# Reading a minibinder interface, swap by swap

The target is a Toprim domain protein from Bacillales.

Target sequence: MQKVIIVEGKTDQRRLEEVLAEPVTFLLTHGTLGEEELLRRLLPYEREDVYIFVDADEPGNRLRRLLGRWFPRAKHLYTRKIYREIAHTPLAYLARVLDEAHFAVREEWLLAWERKVNGKERGRRRRRGRNRHFDEEEGSEGRGT

Starting binder sequence: MIELELNSRAEPPPEAVEAAVRELLRLALRLIESSGARSARIEVTVERDPDGVDVRVRATLFR

This is the structural model for those sequences.
């Protein structure tokens, strides 16, 4: 079973690839909706795990709705409206999104997210038997905007 | 006419690149068949980076 992520463009793909720790196939739409009739015939989804990950803006929302009709069993991944684009979403946040969707992600980005959350909450963090021996600091933290 | 672009990264060894190309071609051909297109042109591009190899399969579908 091949995992396929549908994104708008190559910059989105490159951003996600910085976080992923497994091979993933990307289907690039390039933001185009041209020849919608032909695109509707791309309904062959039974054998692939399809994920729709497009920008959190108006063009992206329209594309997501269209793709959702063409891939009704696809899973939907989201960035936050404040980030707008996948390419501008903090890598640690993308790691959380992908990890929750059961992709293999690079641990340094998951650890970066945990440190960011723990540092902002109360300083008290539950320890869930995580192996602290592998703390890899210096991960890129998310740039919120 | 419609273009489909499938991208994947492969590890540097040649056998890993070949496996990636094969997988992308498999998916592209299945998408082409399900699209109902009368013909298609498939273009494979392999680009080496310091950390790996980008594999791109671009299919142009024709009515």
């Amino acid at each position: 079973m091949q995992k396929v992520i549908i994104v708008e463009g190559k910059t989105d793909q490159r951003r996600l690839e910085e976080v992923l720790a497994e091979p993933v196939t990307f289907l690039l739409t390039h933001g185009t909706l041209g020849e919608e009739e032909l695109l509707r015939r791309l309904l062959p989804y039974e054998r692939e795990d399809v994920y729709i990950f497009v920008d959190a803006d108006e063009p992206g929302n329209r594309l997501r709705r269209l793709l959702g009709r063409w891939f009704p069993r696809a899973k939907h991944l989201y960035t936050r409206k404040i980030y707008r684009e996948i390419a501008h979403t903090p890598l640690a946040y993308l790691a959380r999104v992908l990890d929750e969707a059961h992709f293999a992600v690079r641990e340094e980005w998951l650890l970066a997210w945990e440190r960011k959350v723990n540092g902002k909450e109360r300083g008290r963090r539950r320890r869930r038997g995580r192996n602290r021996h592998f703390d890899e600091e210096e991960g890129s933290e998310g740039r919120g905007t | 006419m419609i273009e489909l672009e499938l991208n994947s990264r492969a590890e540097p060894p040649p056998e890993a690149v070949e496996a990636a190309v094969r997988e992308l071609l498999r998916l592209a051909l299945r998408l082409i068949e399900s699209s109902g297109a009368r013909s298609a042109r498939i273009e494979v591009t392999v680009e080496r980076d310091p950390d790996g190899v980008d594999v791109r399969v671009r299919a142009t579908l024709f009515r």

Every structure here is a computer model, and every effect on binding is predicted from those models rather than measured.

## Step 1: N7H

What does N7H do in the binder's first strand?

Result: The variant comes out behind in the prediction. The model cannot place the binder reliably with either asparagine or histidine, so no contact explains the drop. The starting sequence remains the working design.

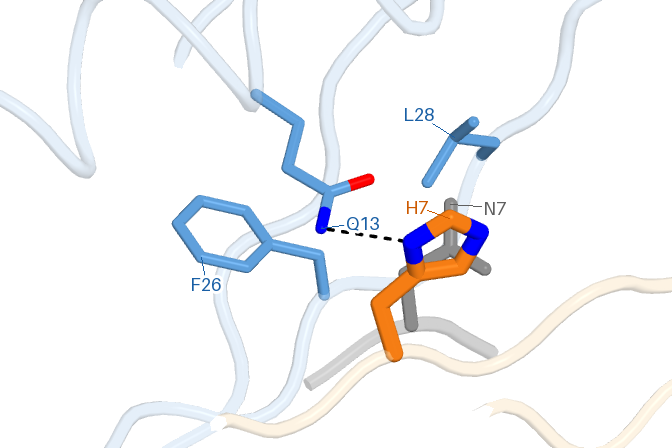
N7H near target Gln13, Phe26 and Leu28, with the old side chain gray, the new one orange and target residues blue. Here and below, any dashes link polar atoms that lie close in one sampled model; the text counts only contacts that most of the models share.

## Step 2: E23L

How does E23L, trading charge for a hydrophobic side chain in the binder's helix, fare?

Result: By the model, it is less likely to bind. Neither version docks convincingly, leaving the cause unknown, and the swap is dropped.

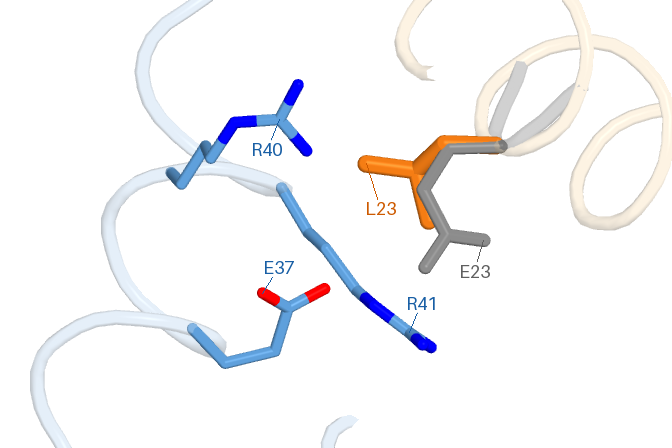
E23L in an overlay, with target Glu37, Arg40 and Arg41.

## Step 3: M1Y/E5S/N7F/R26E

What follows from M1Y/E5S/N7F/R26E, which adds two rings, removes an acid and reverses a helix charge?

Result: The prediction puts it behind. Its placement stays uncertain, and no single swap can be blamed.

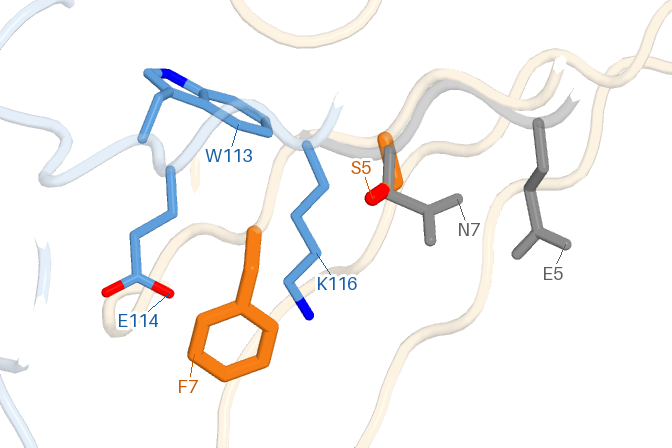
N7F and E5S in an overlay, with target Trp113, Glu114 and Lys116.

## Step 4: I2L/S34D/L61M/R63Y

How does the binder respond to I2L/S34D/L61M/R63Y, spread over both ends, the helix and the third strand?

Result: This too is less likely to bind, by the model. There is still no dependable interface to interpret, and the starting sequence stays.

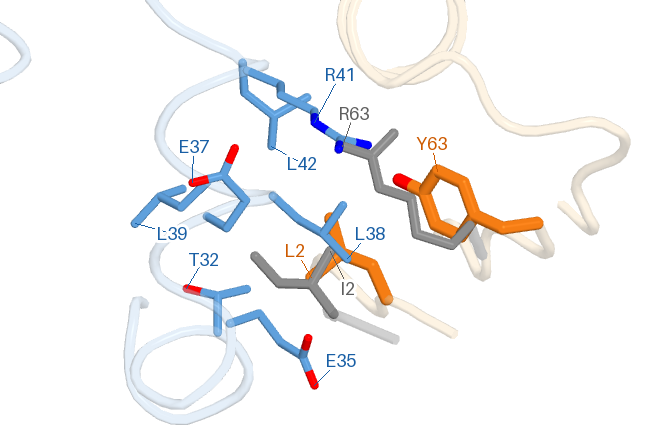
I2L and R63Y with target residues including Thr32, Leu38 and Arg41.

## Step 5: I2L/E3P/N7G/S8Q

What happens with I2L/E3P/N7G/S8Q, in the binder's opening loop and first strand?

Result: It comes out far ahead in the prediction and becomes the working design. A defined interface appears. Binder Gly7 forms a backbone-to-backbone hydrogen bond with target Phe26, and binder Glu5 does likewise with target Leu28, the pattern of two strands pairing edge to edge.

Binder Gln8 rests against target Pro23 and hydrogen-bonds to target Thr25. The binder's Leu2 grazes target Thr32, Glu35 and Leu38, while its Pro3 makes no lasting contact. Glycine may let the strands approach closely, but the four swaps arrive together and none can claim the credit.

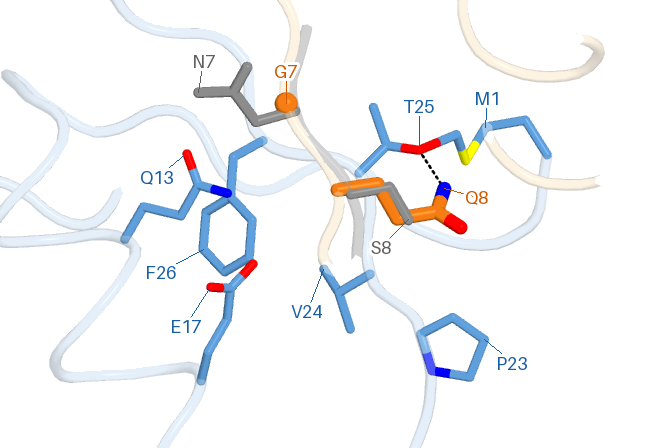
N7G and S8Q with target residues including Pro23, Thr25 and Phe26.

## Step 6: M1I/E5D/R9M/D49E

Where does M1I/E5D/R9M/D49E, with two swaps in the first strand, leave the design?

Result: It falls far behind in the prediction, and the docking becomes unreliable. Binder Glu5 had lain against target Leu28 and His30, hydrogen-bonding to both, and binder Arg9 had touched target Glu17, with a backbone hydrogen bond too. Binder Met1 and Asp49 had no persistent contacts. A shorter acid at 5 or lost charge at 9 could be responsible, though neither is isolated.

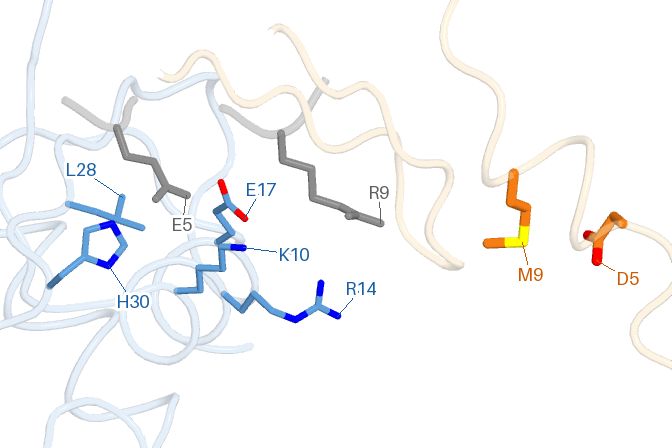
E5D and R9M in an overlay, with target residues including Glu17, Leu28 and His30.

## Step 7: L31F

What comes of L31F, which puts an aromatic ring in the binder's helix?

Result: The model finds binding far less likely and no longer settles on a placement. Binder Leu31 has no consistent target contact at this stage, so the contacts do not explain the loss. Leucine stays.

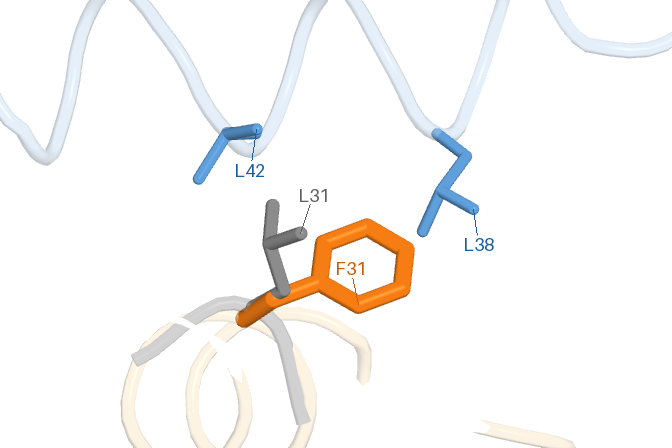
L31F in an overlay, with target Leu38 and Leu42.

## Step 8: P12N

Does P12N, in the loop after the binder's first strand, make a difference?

Result: It is more likely to bind, by the model, and joins the working design. Neither proline nor asparagine holds a contact here. Elsewhere, binder Pro3 gains a backbone hydrogen bond to target Arg41, and binder Gln8 now leans on target Val24. A more flexible loop may let the neighboring strand settle better.

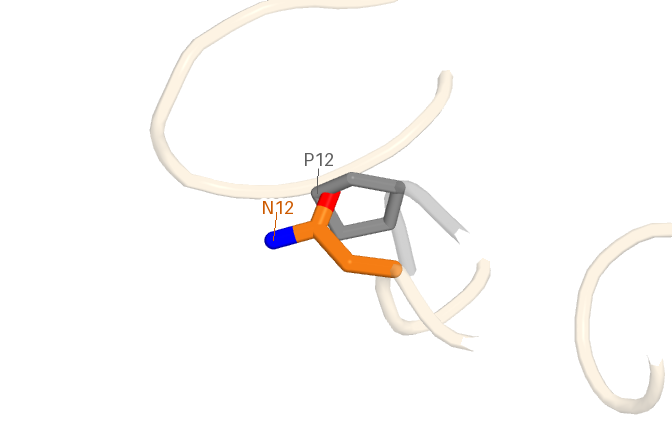
P12N, with no target residue close enough to draw.

## Step 9: R30K

What is the effect of R30K, one positive helix residue for another?

Result: The prediction places it far ahead, and it is carried forward. Binder Arg30 had a salt bridge with target Glu48 and a hydrogen bond to the backbone of target Pro44. Lysine keeps the bridge, gives up that hydrogen bond and lies against target Tyr45.

Binder Ser34 also comes to touch target Pro44, although binder Glu23 now sits near the like charge of target Glu48. The slimmer lysine may seat the helix better on this target loop.

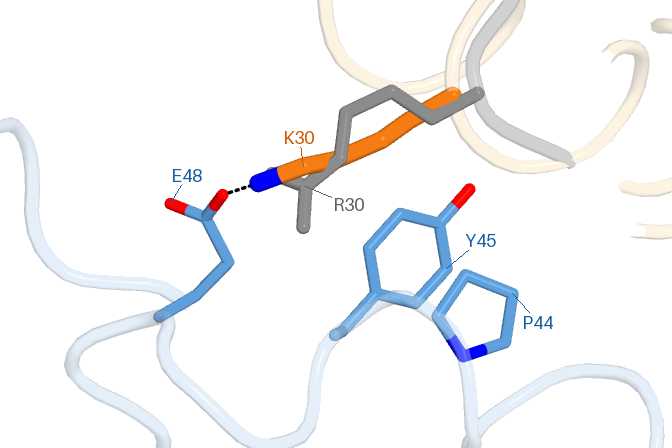
R30K with target Pro44, Tyr45 and Glu48.

## Step 10: P3E/G7Q/Q8T/E23S

How does P3E/G7Q/Q8T/E23S, altering the binder's opening loop, first strand and helix, compare?

Result: It lands far behind in the prediction, with no trustworthy docking. Binder Pro3 and Gly7 had made backbone hydrogen bonds to target Arg41 and Phe26, respectively, and binder Gln8 had hydrogen-bonded to target Gln2 and Thr25. Binder Glu23 had touched target Gln2. Removing its charge should ease repulsion from target Glu48, but any benefit is hidden, perhaps by disturbed strand pairing.

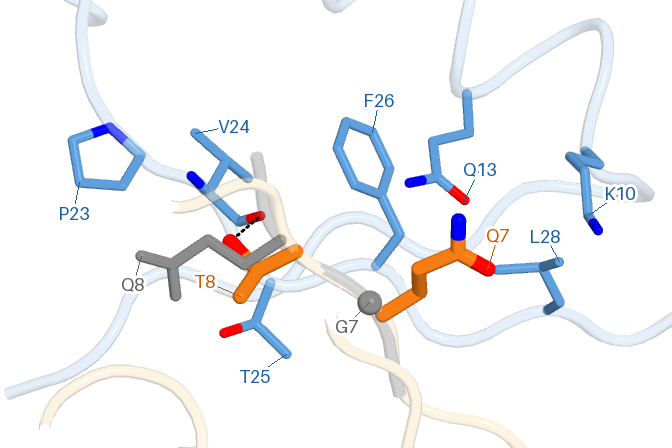
G7Q and Q8T with target residues including Val24, Thr25 and Phe26.

## Step 11: R9P

What does R9P do at the end of the binder's first strand?

Result: Binding becomes far less likely, by the model. Binder Arg9 had contacted target Glu17 and made a backbone hydrogen bond to it. Pro9 instead meets target Tyr78 and Arg80, with the binder docked differently. Proline lacks both arginine's charge and a backbone NH, and either loss could undermine the earlier arrangement. Arginine stays.

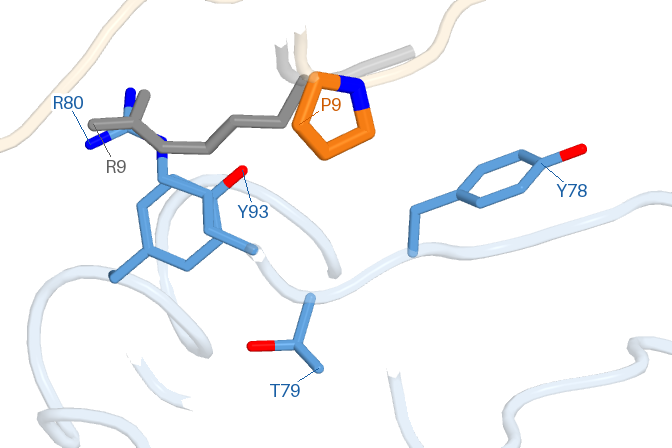
R9P in an overlay, with target Tyr78, Thr79, Arg80 and Tyr93.

## Step 12: L31F

How does L31F fare now that the binder carries Asn12 and Lys30?

Result: The two come out about level in the prediction, and leucine is retained. Binder Leu31 now touches target Arg41 and Pro44, whereas phenylalanine keeps only Arg41. The contrast with step 7 suggests that a swap's cost depends on the surrounding design.

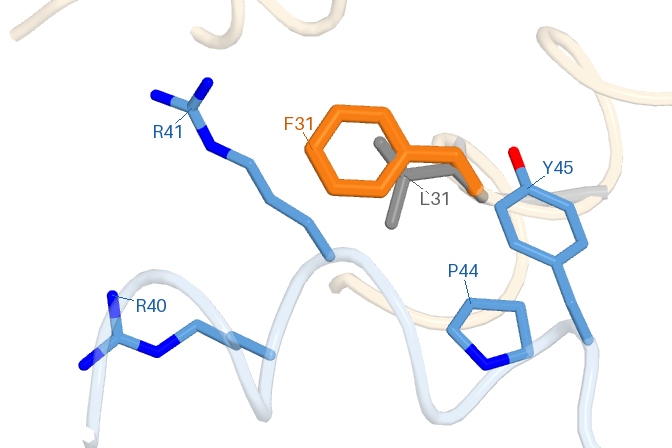
L31F with target Arg40, Arg41, Pro44 and Tyr45.

## Step 13: L6I

Does L6I, exchanging isomers in the binder's first strand, matter?

Result: The variant is less likely to bind, by the model. Both side chains sit against target Leu27, so no lost contact accounts for this. Isoleucine branches closer to the backbone and may fit less comfortably. Leucine stays.

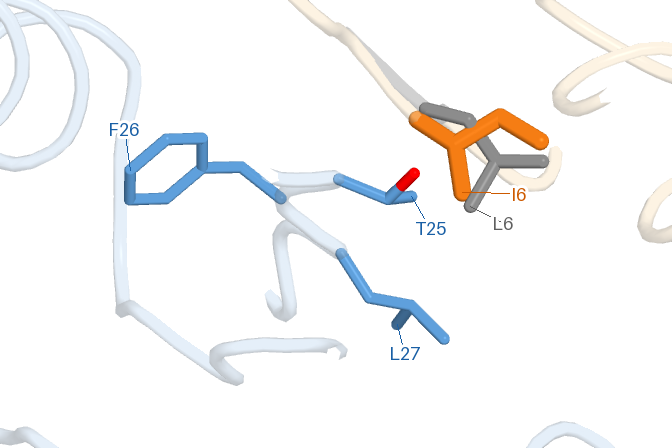
L6I with target Thr25, Phe26 and Leu27.

## Step 14: L27F

What happens when L27F enlarges a target-facing side chain in the binder's helix?

Result: It finishes far behind in the prediction. Binder Leu27 nestles among target Thr25, Tyr45 and Glu48, with a backbone hydrogen bond to Tyr45. Phenylalanine keeps all of this and also reaches target Val4, while binder Glu23 is no longer close to target Glu48. These apparent gains do not explain the outcome, though the ring may be too bulky. Leucine stays.

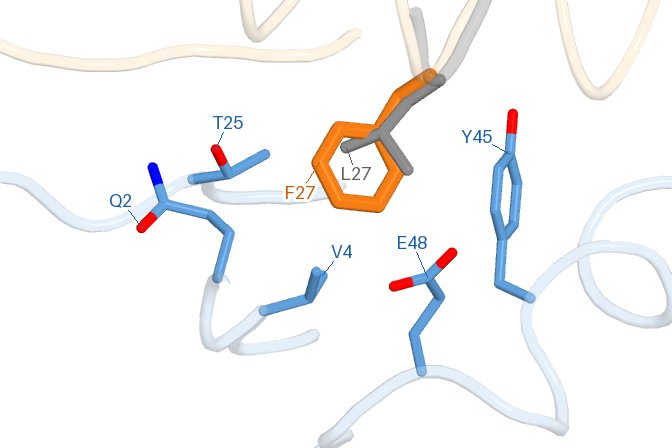
L27F with target residues including Val4, Thr25, Tyr45 and Glu48.

## Step 15: Q8F/L24Y/L27R/K30M

How does Q8F/L24Y/L27R/K30M, changing one strand position and three along the helix, turn out?

Result: The model judges it far less likely to bind and cannot dock it with confidence. Phenylalanine cannot make the side-chain hydrogen bonds available to binder Gln8, and methionine cannot replace binder Lys30's salt bridge to target Glu48. Binder Leu24 and Leu27, both against target Thr25, become larger and more polar. Any of these could contribute.

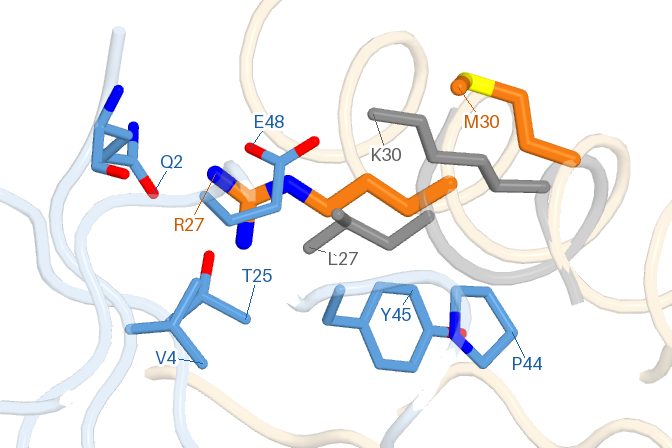
L27R and K30M in an overlay, with target residues including Thr25, Tyr45 and Glu48.

## Step 16: L6K

What follows when L6K brings a positive charge into the binder's first strand?

Result: The prediction leaves it far behind, with its position on the target unresolved. Binder Leu6 had offered a hydrophobic partner to target Leu27, where a charge is probably costly to bury. Together with step 13, this suggests that both shape and hydrophobicity matter here.

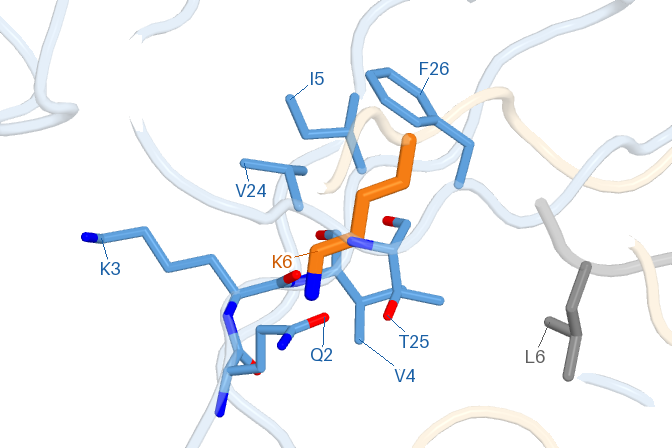
L6K in an overlay, with target residues including Val4, Thr25 and Phe26.

## Step 17: M1P

What does M1P do at the binder's very tip?

Result: By the model, it is far less likely to bind. Binder Met1 had lain against target Glu37, while proline finds no regular partner. Binder Leu31 loses target Pro44 and binder Arg56 nears the like charge of target Arg14. In exchange, binder Leu4 meets target Arg41 and binder Glu23 moves clear of target Glu48. The effect seems to spread across the interface, and methionine stays.

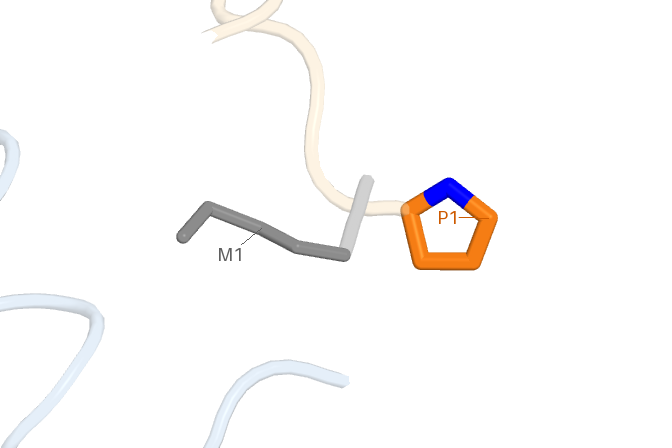
M1P in an overlay, with no target residue close enough to draw.

## Step 18: L2F/E5D/E23K/L31R

How does L2F/E5D/E23K/L31R, which adds a ring, shortens an acid and gives the helix two positive residues, perform?

Result: It comes out far behind in the prediction, without a credible docking. Binder Leu2 had touched target Leu33, and binder Glu5 had engaged target Leu28 and His30. Lysine at 23 might suit target Glu48, but arginine at 31 replaces a leucine lying against the positive target Arg41. E5D also featured in step 6, which makes it a suspect, though an unproven one.

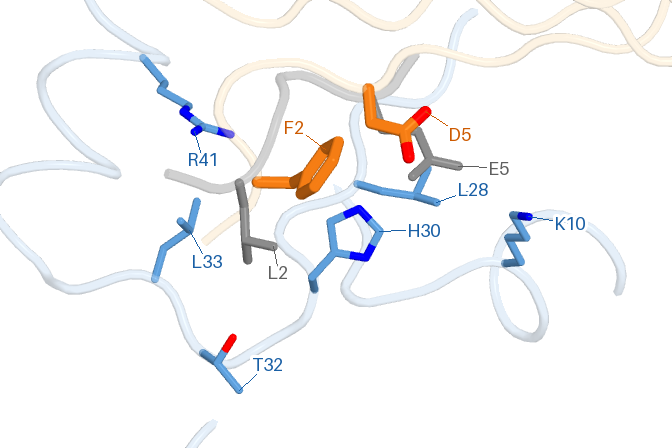
E5D and L2F in an overlay, with target residues including Leu28, His30, Leu33 and Arg41.

## What this target wants

The best design overall dates from step 9 and carries I2L/E3P/N7G/S8Q/P12N/R30K. It is far ahead of the start in the prediction, with a confidently modelled interface.

Final binder sequence: MLPLELGQRAENPPEAVEAAVRELLRLALKLIESSGARSARIEVTVERDPDGVDVRVRATLFR

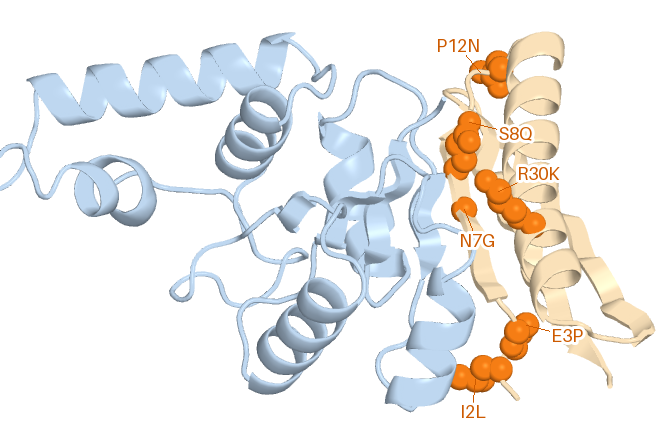
The final complex, with the target pale blue, the binder pale orange and side chains that differ from the start as orange spheres.

The predictions favor a binder strand paired with the target's Phe26 to Leu28 edge. Along the binder, that means Glu5 reaching target His30, Leu4 and Leu6 against target Leu27, Gly7, a polar Gln8 for target Gln2 and Thr25, and Arg9 beside target Glu17. Of these, only positions 6 and 9 are tested alone. Before the strand, binder Met1 and Leu2 meet target Glu37 and Leu33, respectively, and after it asparagine is preferred to proline at 12.

On the binder's helix, the model favors Leu24 and Leu27 against target Thr25, with the latter also touching target Tyr45. Positive residues at 26 and 30 pair with target Glu48, and lysine is preferred to arginine at 30. Binder Leu31 and Ser34 cover target Pro44.

The predictions argue against proline at binder positions 1 and 9, isoleucine or lysine at 6, and phenylalanine at 27. Phenylalanine at 31 is at best neutral. Throughout, they favor a side chain that fits over one that simply touches more.